Designing a minibinder against a Marimonas arenosa globin

A tyrosine beside a methionine-rich stretch of helix was the landmark of this site on the globin from Marimonas arenosa. A 90-residue minibinder was modelled against it. Every structure and binding effect described here was a computational prediction, with nothing measured.

Target sequence: MSMHFNGRLNNCLGKVYACRHEIVDRFYELLFEERPDVKDMFTGDFHKQKEMFSMMIAMLARATATGQGAAEMGNQIREQHEGLDIEPELFIRSGVLLRQAFVDVLGDQIGDFEKVLLTESIGRLTAAAAGRQPCLSAGSDAKNADGGTEG

Starting binder: NKLYDEIQFLKKILKKFPGPGAKFLIRLLEDSLEILDEIEEEEDEEEDEEEEEEIELTIDFAVDFLNFYKKYGDDSGDDFNFFFFFFPIK

Co-folded model of the target and the binder:
């Protein structure tokens, strides 16, 4: 059996790669609209910042397709931002905004299945960046440890 | 085969860069070589086209990554390992 998890997700990789710059632009639009106060953090070469982020988007798409690597990427983000006093909640909110940027740019080009996989990968990425454990799959609340199963 | 030679060339260059971004791309390029070997053995034309497109995307990504290093690597003077940015480091 092929180790590629999903042929439809491979098609999505090309679309994500082609639109990576638009996704970055949309993400920062959403971020600065929600949090105008963080705009002051971006005093350097913003063009370079956006190009670096576009490479992260390409890597995240590939990690989504393979099901591996998103938490590892998040650990790297945490290490790179260590000492900058960024609130963990801001990483979590950034993940929500990143997901929205994917949806806003790609629109009908990604289906519900791809959106779920992206949401899970972004969640693993941002939880690791925030220094938190990712949430378990749907149907499991962190407050209940009874191991309930629903068929 | 031009794809095979290009992948081997890109791997050789990427091995000169430390860091998780280069290692990730080397792994993707190694996976692409395995796919190319299967294409030559099976000769299934329809599956081959989709797999070749994926390989070409991986090559494009590796080239864009190297071009990024050429553009910004000398300007900062720091270790230009591929960084994952939500927010600026400095």
């Amino acid at each position: 059996m092929s180790m590629h998890f999903n042929g439809r997700l491979n098609n999505c990789l090309g679309k994500v790669y082609a639109c990576r710059h638009e996704i970055v632009d949309r993400f920062y639009e959403l971020l600065f609209e929600e949090r105008p106060d963080v705009k002051d953090m971006f005093t350097g070469d913003f063009h370079k910042q956006k190009e670096m982020f576009s490479m992260m988007i390409a890597m995240l798409a590939r990690a989504t397709a393979t099901g591996q690597g998103a938490a590892e990427m998040g650990n790297q983000i945490r290490e790179q931002h260590e000492g900058l006093d960024i609130e963990p909640e801001l990483f979590i909110r950034s993940g929500v905004l990143l997901r929205q940027a994917f949806v806003d740019v790609l629109g009908d080009q990604i289906g519900d299945f791809e959106k779920v996989l992206l949401t899970e990968s972004i969640g693993r990425l941002t939880a690791a960046a925030a220094g938190r454990q990712p949430c378990l799959s749907a149907g499991s609340d962190a407050k209940n440890a009874d191991g309930g199963t629903e068929g | 085969n031009k794809l095979y030679d290009e992948i081997q060339f890109l791997k050789k260059i990427l091995k000169k860069f430390p860091g998780p971004g280069a290692k990730f791309l080397i792994r993707l390029l190694e996976d692409s070589l395995e796919i190319l070997d299967e294409i030559e053995e099976e000769e299934d034309e329809e599956e081959d086209e989709e797999e070749e497109e994926e390989i070409e995307l991986t090559i494009d990504f590796a080239v864009d990554f190297l071009n990024f290093y050429k553009k910004y690597g000398d300007d900062s003077g720091d270790d230009f390992n591929f960084f994952f940015f939500f927010f600026p480091i400095k």

That tyrosine, target Y17, met the binder's third helix, as did target M55, M59 and R62. A phenylalanine-rich binder tail reached toward target F42 and H81. Each step made one or more replacements in the reference, the best design so far and initially the starting binder.

Step 1. The predicted affinity of the K90->N variant came out about even with the reference, which was kept. Neither lysine nor asparagine held a lasting target contact at the binder's last position, so removing the charge had little to disturb.

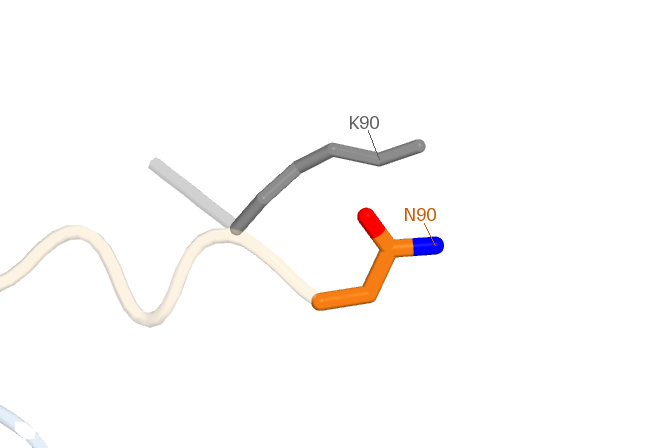
K90->N, with the old binder laid onto the new pose, the old side chain gray and the new one orange; target residues, blue in close-ups, were too distant to draw. In every panel, a dashed line is a polar contact in that particular model; a bond that most other predictions lack is treated as absent in the text.

Step 2. For I35->L/F83->Y/F84->I, the model expected binding to hold, and the reference stayed. Binder I84 preserved the phenylalanine's contacts with target M56, M59 and M73 and traded Q76 for I77, suggesting that this greasy patch did not need a ring there. Binder Y83 only grazed target Q80, where F83 had rested, and L35 lost a faint contact with target H4.

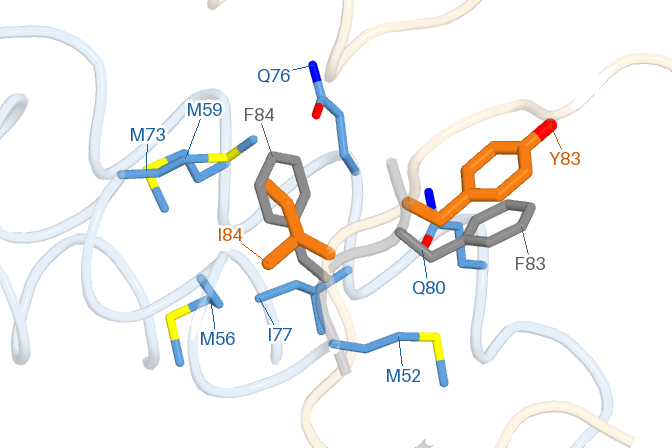
F84->I and F83->Y with target M56, M59, M73, Q76, I77 and Q80.

Step 3. Scoring F24->M/F84->M/F87->V suggested essentially unchanged binding, so it was not adopted. Binder M24 kept target M59 and added M73, while M84 left the methionine patch for target Q49, M52 and Q80. Binder F87 had lain among target F42, H81, I86, L90 and F91; the smaller valine reached only H81 and L84. The pose shifted and binder F85 moved onto target F53 and M56, which may have offset the losses.

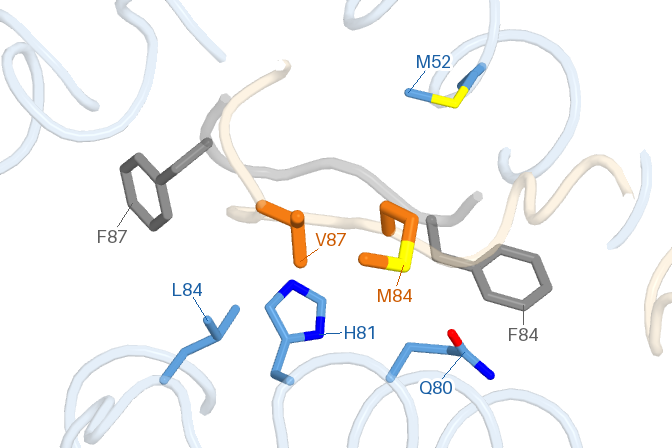
F87->V and F84->M with target M52, Q80, H81 and L84, the old binder laid onto the new pose.

Step 4. Following P20->N/D60->V/F68->Y, the complex was predicted to be less stable, and the set was dropped. Binder N20 added a hydrogen bond to target Q76, but V60 lost the backbone hydrogen bond that position 60 had shared with target Y17. Binder Y68 lay against target K48, E51, M52 and M55, as the phenylalanine had. The missing bond or a poorly accommodated hydroxyl could have been the cost, though neither was tested alone.

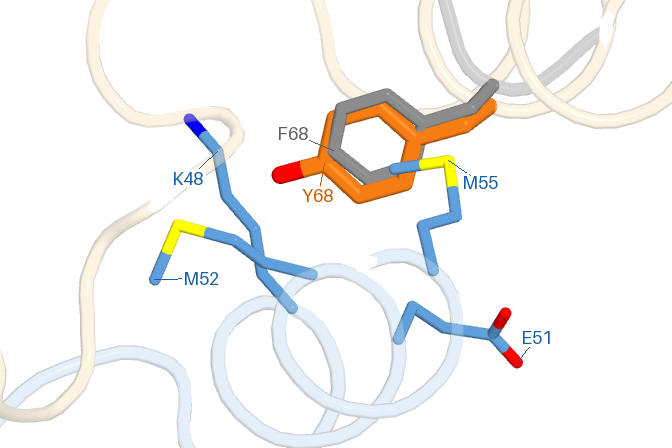
F68->Y with target K48, E51, M52 and M55.

Step 5. The computed affinity of F84->W/F85->L was about level with the reference, which remained. The larger W84 still covered target M56, M59 and Q76, exchanging M73 for I77. Binder L85 kept target M52, turned its contact with Q49 into a backbone hydrogen bond and reached Q80 and H81. This part of the tail appeared to accept nonpolar side chains of quite different sizes.

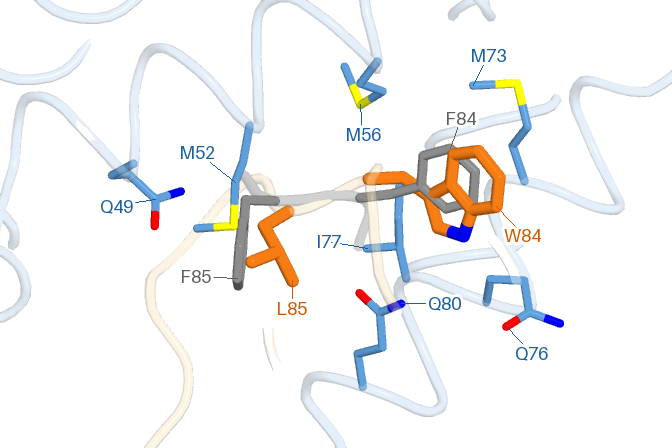
F84->W and F85->L with target Q49, M52, M56, M73, Q76, I77 and Q80.

Step 6. For F61->M/F84->I/F87->S, the model expected binding to stay much the same, and nothing was carried forward. Binder M61 kept target Y17, A58 and M59 but swapped M55 for R62. Binder S87 retained only the backbone hydrogen bond to target H81, and I84 moved to target Q49 and M52. Binder F83 took over target M73 and Q76, so neighboring rings in the tail may have been able to stand in for one another.

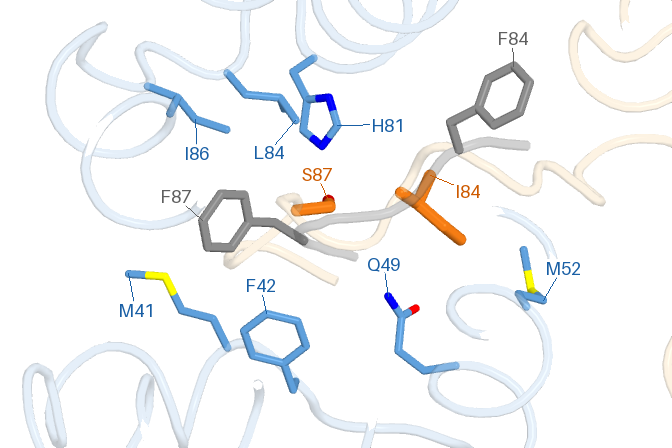
F87->S and F84->I with target M41, F42, Q49, M52, H81, L84 and I86.

Step 7. Scoring F61->L suggested better binding, and this variant became the reference. The leucine kept the ring's contacts with target M55, A58 and M59 and gave up Y17 in this model, while binder F24 gained target G69. A compact, branched side chain may have fitted between the methionines more easily, although the contacts alone did not explain the gain.

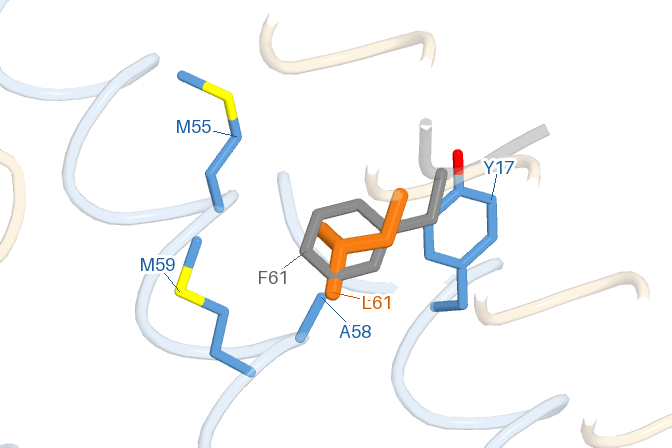
F61->L with target Y17, M55, A58 and M59.

Step 8. Following F24->L/E54->D/Y72->I, the modelled complex was less stable, and the reference was retained. All three side chains became smaller. Binder L24 kept target M59 and M73 but lost G69 and E72, and D54 gave up the salt bridge to target R62 for a contact with L13. Binder I72 kept target K48 but lost E51, as did the neighboring binder K71, whose salt bridge disappeared. Any of these losses could have contributed.

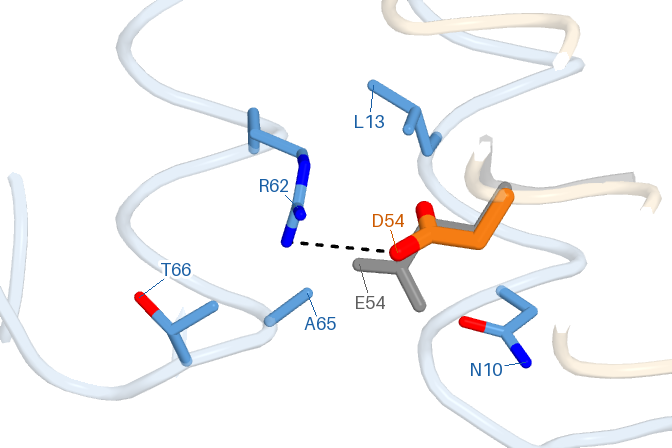
E54->D with target N10, L13, R62, A65 and T66.

Step 9. The predicted affinity of D44->Q matched the reference closely, and the replacement was left out. Neither aspartate nor glutamine engaged the target consistently from this binder loop, so its charge seemed to matter little.

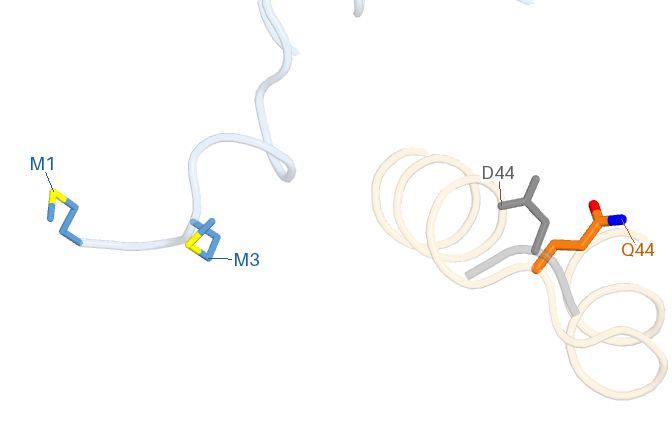
D44->Q with target M1 and M3.

Step 10. For F65->R, the model expected binding to fall, so the phenylalanine stayed. Binder F65 had only brushed target M55, whereas arginine made fuller contact with it, and binder Y72 gained a hydrogen bond to target E51. More contact was therefore not enough. Placing a charge against methionine without a salt-bridge partner was a likely cost, and the ring may also have supported the binder's own fold.

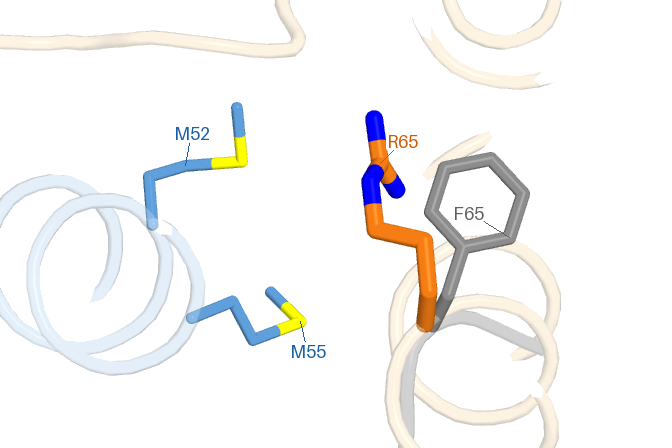
F65->R with target M52 and M55.

Step 11. Scoring G21->Q/F24->H/D64->A suggested far poorer binding, and the set was discarded. Binder Q21 leaned on target M59 more than glycine had, but the polar H24 only skimmed M59 and R62, where phenylalanine had covered M59, G69, E72 and M73. Binder A64 could make neither the aspartate's hydrogen bond to target Y17 nor its salt bridge to R20. A nonpolar anchor and a polar one were lost together, so the drop could not be assigned to either.

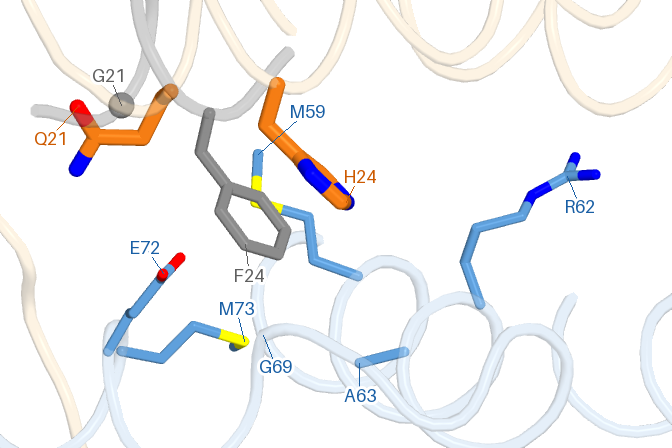
F24->H and G21->Q with target M59, R62, A63, G69, E72 and M73.

Step 12. Following E54->N/D79->E, the complex was predicted to be more stable, and the pair entered the reference. Binder N54 left the salt bridge with target R62 to hydrogen-bond to N10 and rest against F5 and L13. The longer E79 formed a salt bridge with target K48, which aspartate had scarcely reached. Either could have supplied the gain. The R62 bridge from position 54 was thus dispensable here, which cautioned against blaming its loss alone in step 8.

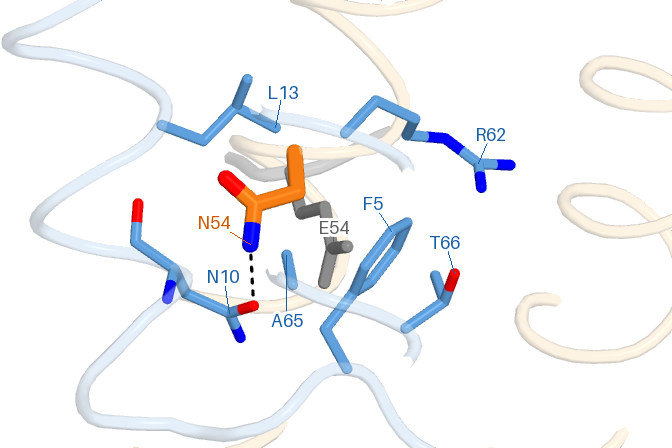
E54->N with target F5, N10, L13, R62, A65 and T66.

Step 13. The computed affinity of L28->F/D31->E/F84->K came out ahead, making it the new reference. Binder F28 kept the backbone hydrogen bond to target R62 and extended over M59 and A63. Binder E31 made a salt bridge to target R62, which D31 had only approached, and also touched M3. Binder K84 left the methionine patch for target Q80 and a backbone hydrogen bond with H81. A closer fit around R62 was a plausible cause, though no replacement was isolated.

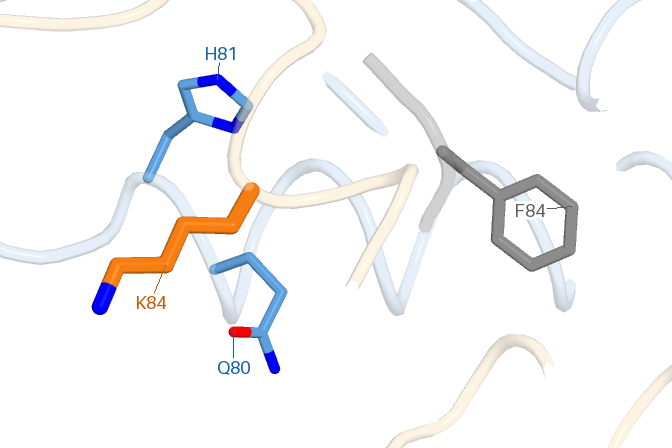
F84->K with target Q80 and H81, the old binder laid onto the new pose.

Step 14. For F80->K/I89->D/K90->N, the model expected binding to rise, and all three joined the reference. Binder F80 had no regular partner, whereas K80 made a backbone hydrogen bond with target Q80, as binder F83 and K84 now did too. Binder D89 loosened the isoleucine's contact with target L84. Binder N90 hydrogen-bonded to the backbone of target M41, which lysine had hardly touched. Since K90->N alone was neutral in step 1, any benefit from it probably depended on the changed surroundings.

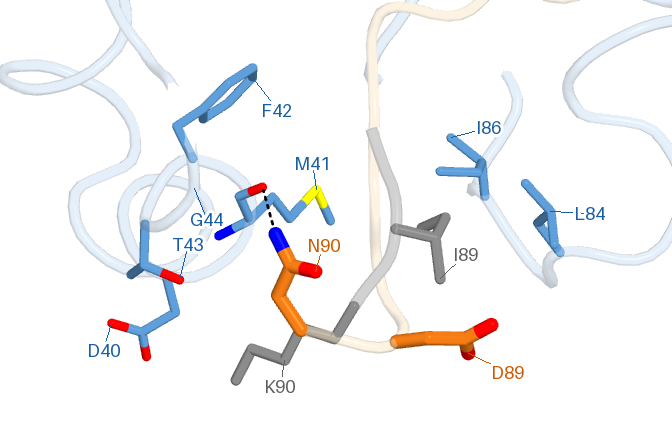
K90->N and I89->D with target D40, M41, F42, T43, G44, L84 and I86.

Step 15. Scoring D78->E suggested much the same binding, and the aspartate was kept. Both acids formed a salt bridge with target K48. The longer glutamate also came near the like charge of target D45, so its extra reach offered no evident advantage.

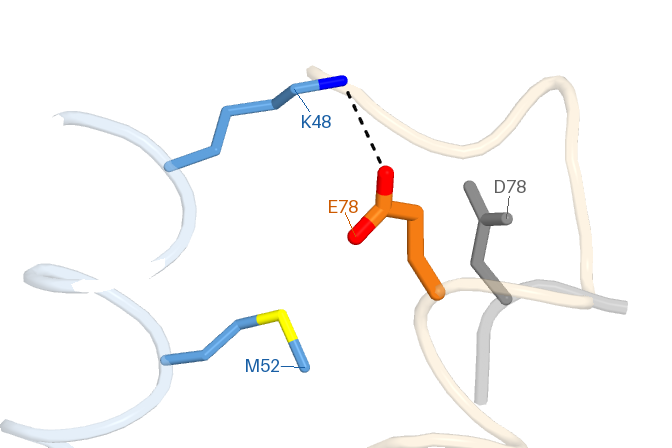
D78->E with target K48 and M52.

Step 16. Following R27->K, the modelled complex was about equally stable, and the reference stood. Binder R27 had lightly touched target Q68, G69 and E72, while lysine formed a salt bridge with E72. Water may have competed with this pairing enough to leave no net gain.

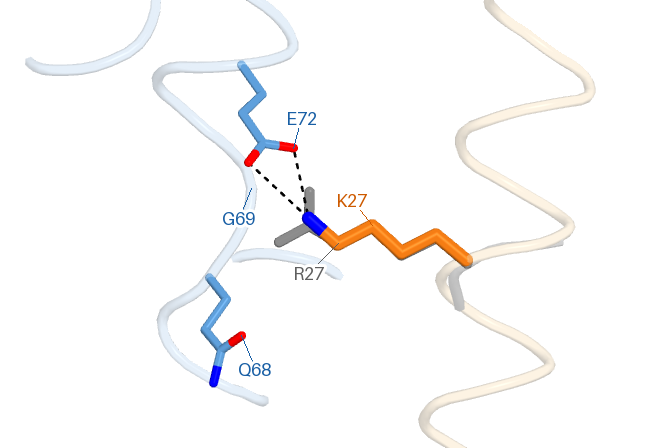
R27->K with target Q68, G69 and E72.

The best design was the reference from step 14, carrying L28->F/D31->E/E54->N/F61->L/D79->E/F80->K/F84->K/I89->D/K90->N. It was predicted to bind far better than the starting binder, and its interface was modelled with confidence.

Final binder: NKLYDEIQFLKKILKKFPGPGAKFLIRFLEESLEILDEIEEEEDEEEDEEEEENIELTIDLAVDFLNFYKKYGDDSGDEKNFFKFFFPDN

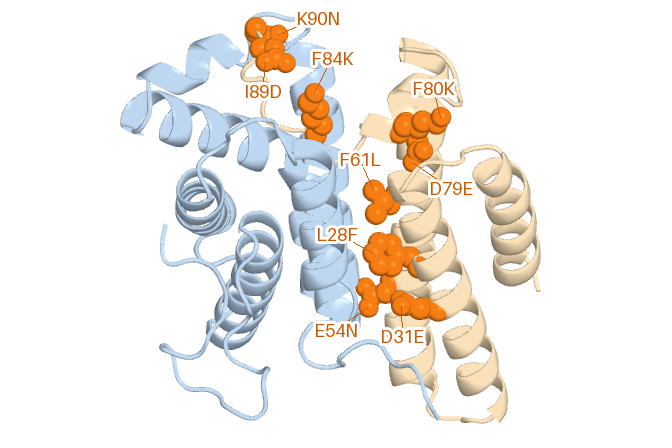
The whole final complex, with the target pale blue, the binder pale orange and side chains that differ from the start as orange spheres.

Overall, the predictions favored nonpolar cover for the target's methionines. Binder F24 and F28 lay over target M59, L61 met M55, A58 and M59, and F65 and F68 lay against M55. Leucine at 61 was the only replacement shown to help by itself.

Around that surface they favored matched polar partners: binder D64 for target Y17 and R20, D60 for Y17, E31 and T58 for R62, K71 for E51, and an acid at 78 for K48. Asparagine at 54 faced target F5 in the final model, although its bond to N10 and the salt bridge from binder E79 no longer appeared.

The tail was more forgiving and kept rearranging. In the final model, binder F83 covered target M56, M73 and I77, and F86 occupied the pocket of F42, H81, I86, L90 and F91 first held by binder F87. Backbone hydrogen bonds tied the tail to target Q80 and H81, with lysines accepted at binder 80 and 84.

The predictions argued against arginine at binder 65. Less certainly, because these changes came in groups, they disfavored a smaller or more polar residue at 24, isoleucine at 72, tyrosine at 68, and trading the aspartates at 60 and 64 for nonpolar side chains.